# Fitting a nanobody to a DUF1795 protein

A binder must repay the cost of stripping water from the surface it covers. On the DUF1795 domain-containing protein from Pseudonocardiaceae, that surface mixed hydrophobic side chains, acidic groups and glycine-rich loops, each with different chemical demands. Every structure here was predicted, and every verdict on binding was computed from those structures rather than measured.

Target sequence: MVATLPVPIEFSLPAGWLSAPPDEVGAGGSAFVALHPPASAGFTANITIAGEIRESYIPLAHVADEAVETLRRTDPDVRLGKRKESGSPENPGLTQSVRLSTVLDGRRLDVVQLQVFLGMWDKRDPRRRAVLHVVLSALPEQFDQVAEDFQKFVSTIRPEEGEHTR

Starting nanobody: EVQLVESGGGVVQPGGSLRLSCAASGFILSTNINYWYRQAAGIERELIASISARGNTNYVDSVKGRFTISRDNSENTMYLQMNSLRAEDTGLYYCASFQFPSAALGIAKMYWGQGTLVTVSS

In silico complex, binder last:
Amino acid sequence: MVATLPVPIEFSLPAGWLSAPPDEVGAGGSAFVALHPPASAGFTANITIAGEIRESYIPLAHVADEAVETLRRTDPDVRLGKRKESGSPENPGLTQSVRLSTVLDGRRLDVVQLQVFLGMWDKRDPRRRAVLHVVLSALPEQFDQVAEDFQKFVSTIRPEEGEHTR
Amino acid sequence: EVQLVESGGGVVQPGGSLRLSCAASGFILSTNINYWYRQAAGIERELIASISARGNTNYVDSVKGRFTISRDNSENTMYLQMNSLRAEDTGLYYCASFQFPSAALGIAKMYWGQGTLVTVSS
């Protein structure tokens, strides 16, 4: 089952990234998946987007803490890195880095995530807001290649709005 | 242990046909989304066709109507039937398979074959 976003959004996917249907790639908990295929076989850097509705008074830091706790239930070696908050009270943002270890095909991999939480008010009820959870996952050696792409991608995310505002 | 092996490349005249094969070992193709890519000299690899686990197919515009991707699950092999070939179709053809063993942890992996050469010339 494919998750849906609580508000419609628009964005621009950078060159070299391919979208994939979340349910067909085993990522049905996400509303959007993009892949950065490597030139050789190996770990594939990826971007996922999920979203939920939260009461507007709940800080993004609380949502971000829950995300770390969820990862720790699967991988107890999860380590939280830098966290930065930004934006405005109406459209807050939070970025954090997370490092985790896993075993894939008998090899231990260190994976770094850049997690971005974006709060977007819900026009139907301002006491609630959409929270988007945008995650880049990559190996440390891939990060120089993909981190700038991710920052550009996140900067393009916004709610869809009509062309004519009255 | 995971391996993809392409075959069926060769030299063909414009307007001709070729059928490429991609045999998989170490995993079951039908559990993944699988791709054909091609790479002309001096150009980045480009995706040309895909087939999902459920059998849904997609093609880029430049090959629609001329190329057909398919899969034989009993042989764990996928195919690319290429008809009405043009000089622009010359290049190395790669198969690839994508796995997302843990989407929650962001663990994704793509496997590639070594490529098979297709040359379209008179």

Numbering runs sequentially along each chain, not by an antibody scheme, and residues belong to the nanobody unless assigned to the target. Each mutant was made from the reference, the best design up to that point.

## The CDR3 loop

The first mutant combined Lys109Tyr and Tyr111Met in CDR3, the third binding loop. The old residues had no assignable contacts, because the starting nanobody could not be placed reliably on the target. The mutant was predicted to bind more tightly and became the reference. Tyr109 rested against target Gly42 and Leu104, while Met111 only grazed target Ala41. An aromatic ring plausibly suited the nonpolar patch better than a charged lysine.

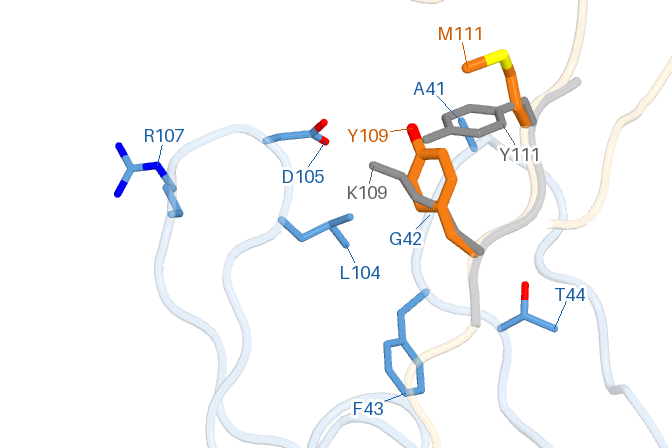
Lys109Tyr and Tyr111Met, with old side chains in gray, new ones in orange and target residues, including Ala41, Gly42 and Leu104, in blue. Dashes in these pictures mark polar contacts in a single prediction; a bond that most other predictions lack is treated as absent in the text.

Ala104Pro and Ile107Val altered an alanine that brushed target Leu71 and an isoleucine that lay against target Phe43 and Thr102. By the model, binding became far less likely, and no reliable arrangement emerged. Proline may have strained the loop, or valine may have left a gap.

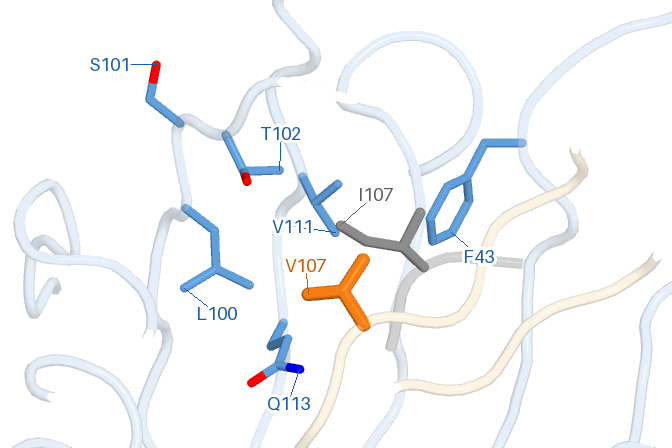
Ile107Val beside target Phe43 and Thr102.

Met111Tyr restored the starting residue where methionine had skimmed target Ala41. Predicted binding tightened, and this mutant became the reference. The tyrosine also only skimmed that alanine, so contacts did not explain the gain. Lys109Tyr was now the sole difference from the start, which isolated it as beneficial.

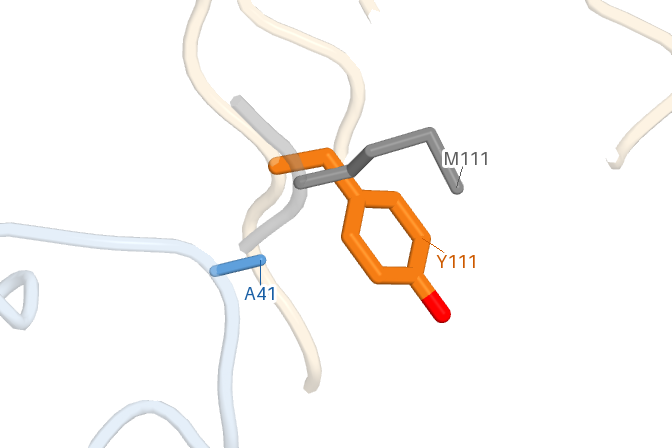
Met111Tyr near target Ala41.

Leu105Met replaced a leucine nestled among target Thr74, Asp75, Leu100 and Thr102. Predicted binding was essentially unchanged, and the reference kept leucine. Methionine retained a backbone hydrogen bond to target Gln113 and met target Leu71, Thr74 and Leu100, apparently exchanging one adequate fit for another.

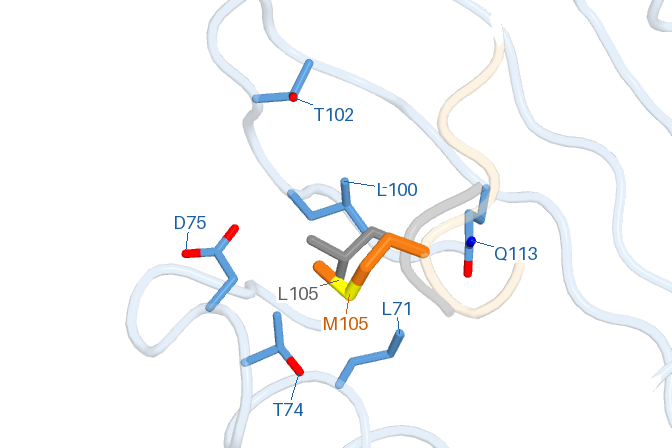
Leu105Met among target Leu71, Thr74, Leu100 and Thr102.

## Contacts along the target's strands

Phe98His and Ala108Ile came together. Phe98 had covered target Val25, Leu35 and Thr44, and the Ala108 backbone had hydrogen-bonded to that of target Thr44. The mutant was much less likely to bind, by the model, and could not be placed with confidence. Histidine's polarity or isoleucine's bulk could have been responsible.

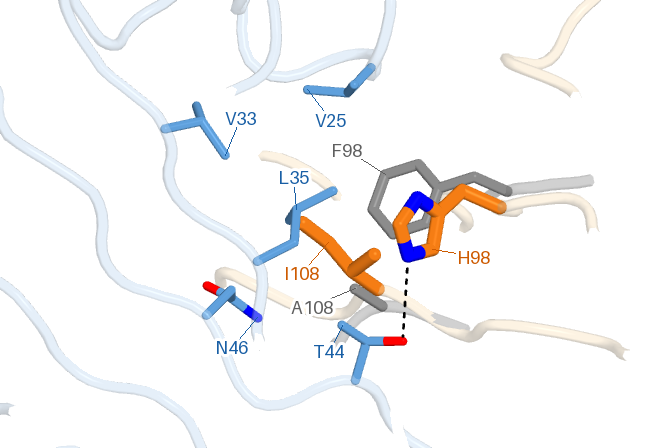
Phe98His and Ala108Ile with target Val25, Leu35 and Thr44.

Tyr35Val, at a CDR1 position without steady target contact, accompanied Phe98Arg, which replaced the same phenylalanine. The model made binding far less likely and gave no dependable complex. Burying a charge against valine and leucine would probably be costly, although Tyr35 might also have supported the nanobody's own structure.

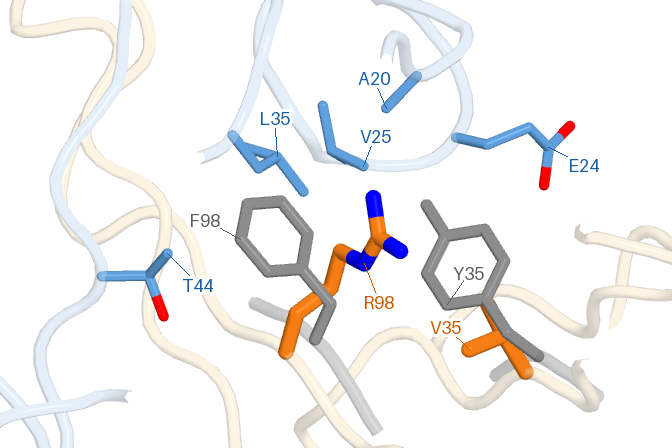
Tyr35Val and Phe98Arg with target Glu24, Val25, Leu35 and Thr44.

Phe100Thr and Tyr111Phe changed one ring lying on target Val25, Ala27 and Asn46 and another just reaching target Ala41. Predicted binding fell steeply, leaving no trustworthy placement. Loss of the better-packed ring at 100 was a plausible cause, but neither edit was tested alone.

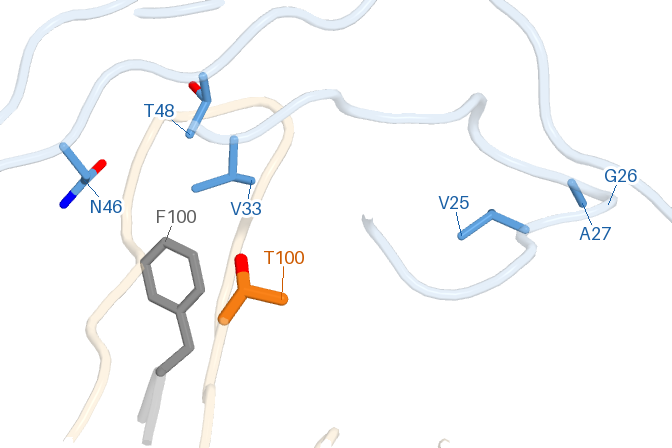
Phe100Thr beside target Val25, Ala27 and Asn46.

Gly106Asn added a side chain where the backbone hydrogen-bonded to target Asn46. This mutant was predicted to bind more weakly, even though that bond survived and asparagine formed another to target Thr48. The new bond may not have repaid the cost of dehydrating an amide or losing glycine's backbone freedom.

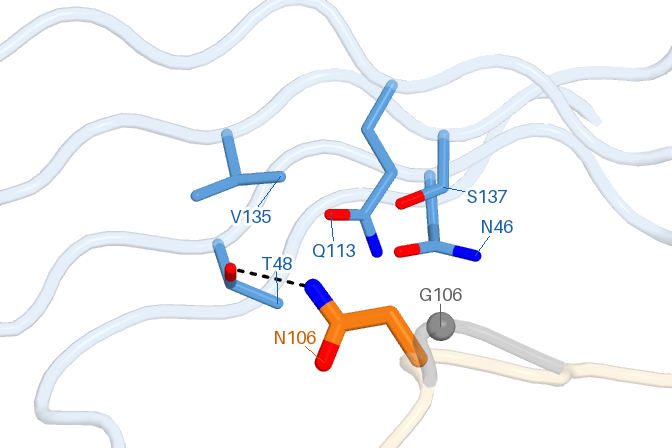
Gly106Asn near target Asn46, Thr48 and Gln113.

Gly106Gln replaced the same glycine, alongside Ser50Glu at a CDR2 position with no consistent target partner. Binding was far less likely, by the model, with no well-defined complex. Limited room at 106 would fit both amide substitutions, though the added charge at 50 could also have contributed.

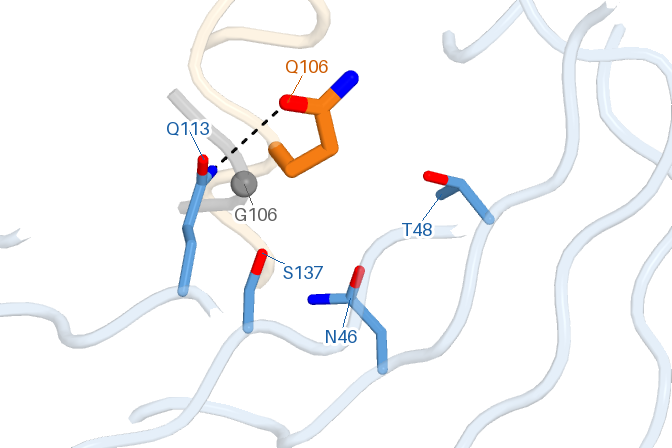
Gly106Gln near target Asn46, Thr48 and Ser137.

## The target's glycine-containing loops and nearby surfaces

Asn32Gly and Ala103Leu changed a CDR1 residue lacking steady contact and an alanine resting on target Ala27. The mutant was predicted to bind far more tightly, and both edits entered the reference. Leu103 spanned target Ala27 and Gly29, while Gly32 lightly touched target Glu24 and Val25. Elsewhere, Ser52 and Ala53 gained contacts with target Glu24 and Val2 met target Asp105, although Met110 lost a backbone hydrogen bond to target Thr44. Better coverage of the target loop and a small resettling of the nanobody may both have helped.

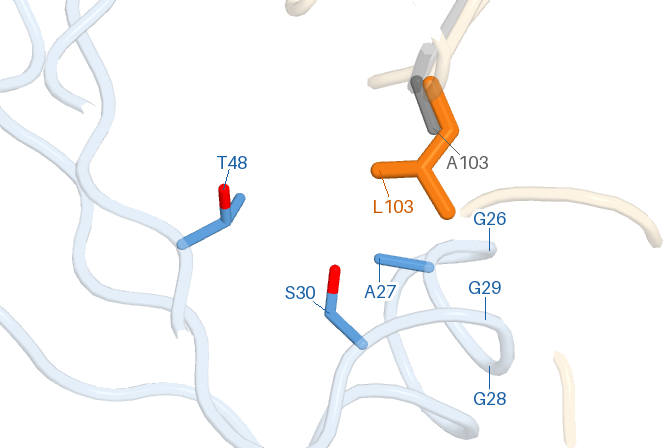
Ala103Leu beside target Ala27, Gly28 and Gly29.

Leu103Ile reshaped that leucine, and Met110Tyr changed a residue whose backbone paired with target Gly42. Much weaker binding was predicted. The backbone pairing persisted, but Ile103 kept target Ala27 without reaching Gly29. Branching closer to the backbone may have fitted poorly, though the tyrosine could not be excluded as a cause.

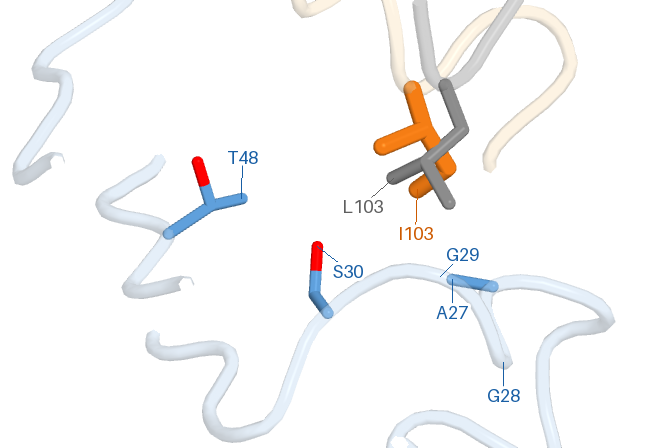
Leu103Ile beside target Ala27 and Gly29.

Tyr109Trp enlarged a ring seated against target Gly42, Phe43 and Leu104. The mutant was predicted to bind more weakly. Tryptophan kept those partners and added target Arg107 and Leu109, so the contacts alone did not explain the decline.

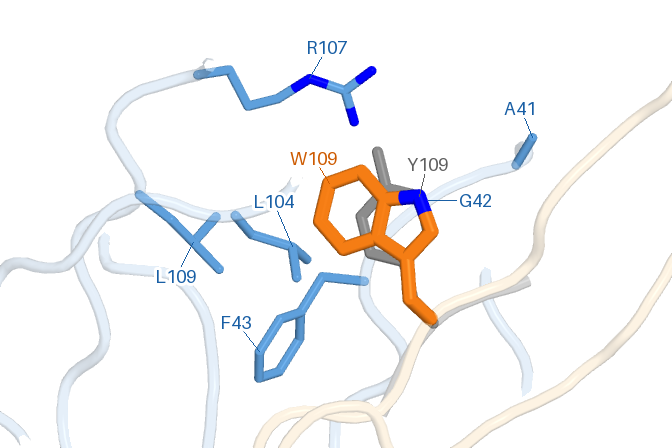
Tyr109Trp among target Gly42, Phe43, Leu104, Arg107 and Leu109.

Phe98Tyr and Leu105Tyr altered the ring on target Val25, Leu35 and Thr44 and the leucine among target Thr74, Asp75, Leu100 and Thr102. Modelled binding weakened greatly. Tyr98 lost target Val25, and Tyr105 lost target Thr102 while hydrogen-bonding to target Thr74. Either site may have struggled to accommodate a larger, more polar group.

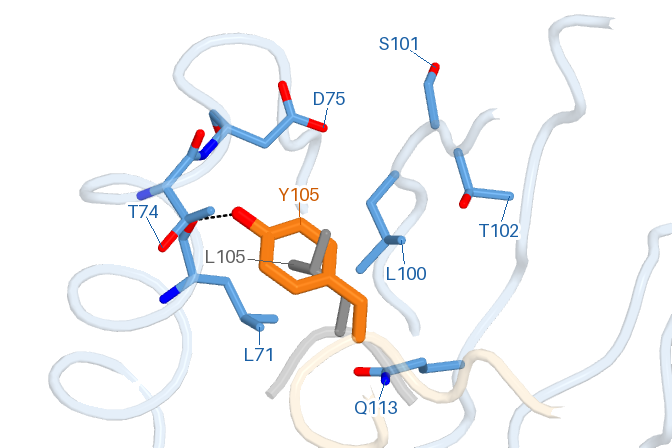
Leu105Tyr among target Thr74, Asp75, Leu100 and Thr102.

Leu103Val shortened the side chain spanning target Ala27 and Gly29. On its own, this edit made predicted binding far weaker. Valine missed target Gly29, as isoleucine had, and more distant contacts disappeared, including the Ala53 backbone bond to target Glu24. Leucine's reach therefore seemed to help seat the wider interface.

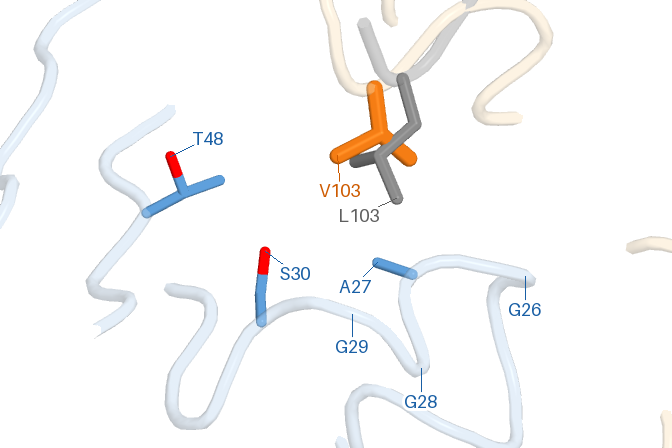
Leu103Val beside target Ala27 and Gly29.

## CDR2 and the acidic helix, with CDR3 partners

Ser52Asn and Phe98Leu replaced a serine hydrogen-bonded to target Glu24 and the ring over target Val25, Leu35 and Thr44. The pair was predicted to bind much more weakly. Asn52 preserved the hydrogen bond, but Leu98 reached only target Thr44, and Ala53 and Asn56 lost their bonds to target Glu24. Reduced hydrophobic packing or a displaced CDR2 could have explained the result.

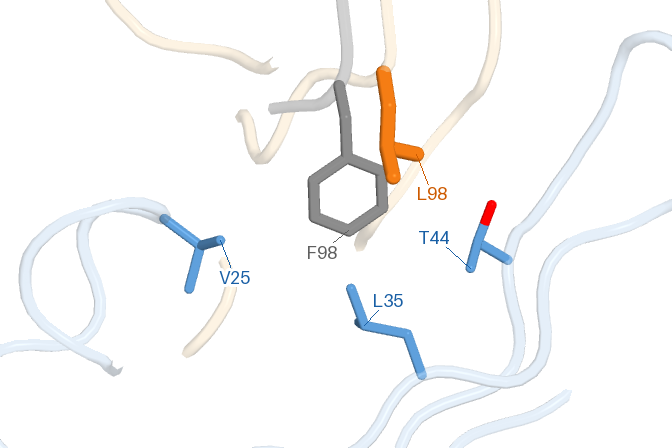
Phe98Leu with target Val25, Leu35 and Thr44.

Ser52Asp changed the same serine, while Tyr109Arg replaced the ring on target Gly42, Phe43 and Leu104. By the model, this mutant was far less likely to bind. Asp52 put a negative charge beside target Glu24, and Arg109 formed a salt bridge to target Asp105 but lost target Phe43. Repulsion, lost packing or both probably outweighed the new ion pair.

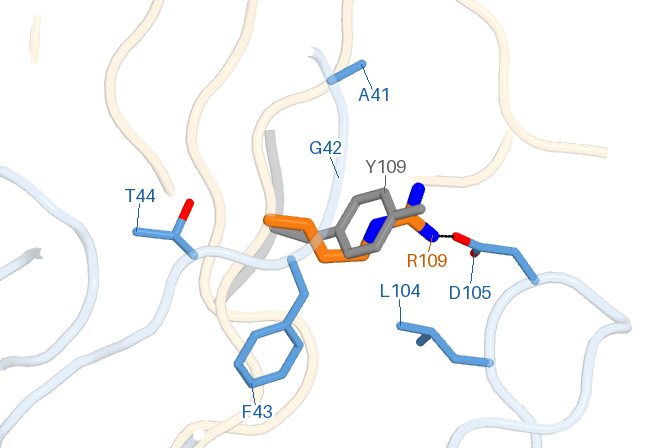
Tyr109Arg near target Phe43, Leu104 and Asp105.

Arg54Trp replaced an arginine salt-bridged to target Asp23 and Glu24, and Leu105Tyr again changed the leucine beside target Leu100 and Thr102. The modelled likelihood of binding dropped sharply, and no credible placement remained. Losing the charge pairing probably hurt, but tyrosine at 105 had also appeared in an earlier disfavored mutant.

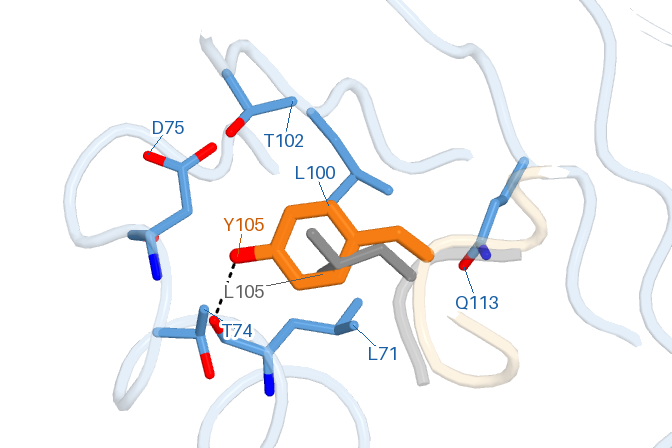
Leu105Tyr with target Leu71, Thr74, Leu100 and Thr102.

## The assembled interface

The best design carried Asn32Gly, Ala103Leu and Lys109Tyr. It was predicted to bind far more tightly than the start, with moderate confidence in its modelled interface.

Final sequence: EVQLVESGGGVVQPGGSLRLSCAASGFILSTGINYWYRQAAGIERELIASISARGNTNYVDSVKGRFTISRDNSENTMYLQMNSLRAEDTGLYYCASFQFPSLALGIAYMYWGQGTLVTVSS

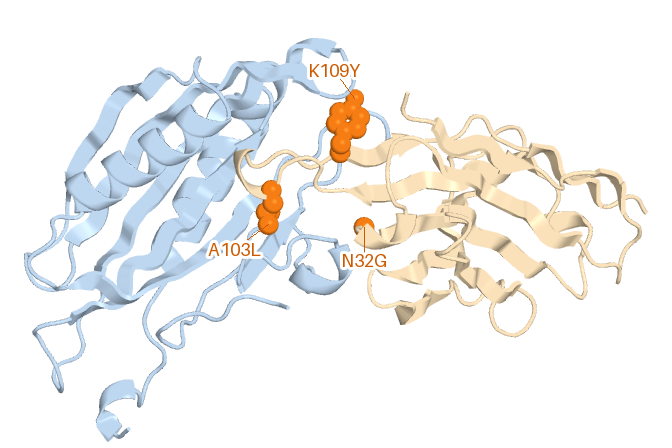
The final complex, with the target in pale blue, the nanobody in pale orange and side chains that differ from the start as orange spheres.

The predictions favored a largely hydrophobic CDR3, held by backbone hydrogen bonds to target Gly42, Thr44, Asn46 and Gln113. Single edits supported leucine at 103 against the glycine-rich loop, glycine at 106, and tyrosine at 109 against target Phe43 and Leu104. They also supported tyrosine at 111, which hydrogen-bonded to target Asp105 in the final complex, while position 105 accepted leucine or methionine.

Paired edits suggested, less directly, keeping glycine at 32, phenylalanine at 98 and 100, and isoleucine at 107. Facing target Asp23 and Glu24, the favored design offered hydrogen-bond donors and a positive charge through Ser52, Asn56 and Arg54. The predictions disfavored mutants with an acid at 52, a replacement for Phe98, a β-branched residue at 103, tyrosine at 105, an amide at 106 or tryptophan at 109, even when the new side chain made an additional contact.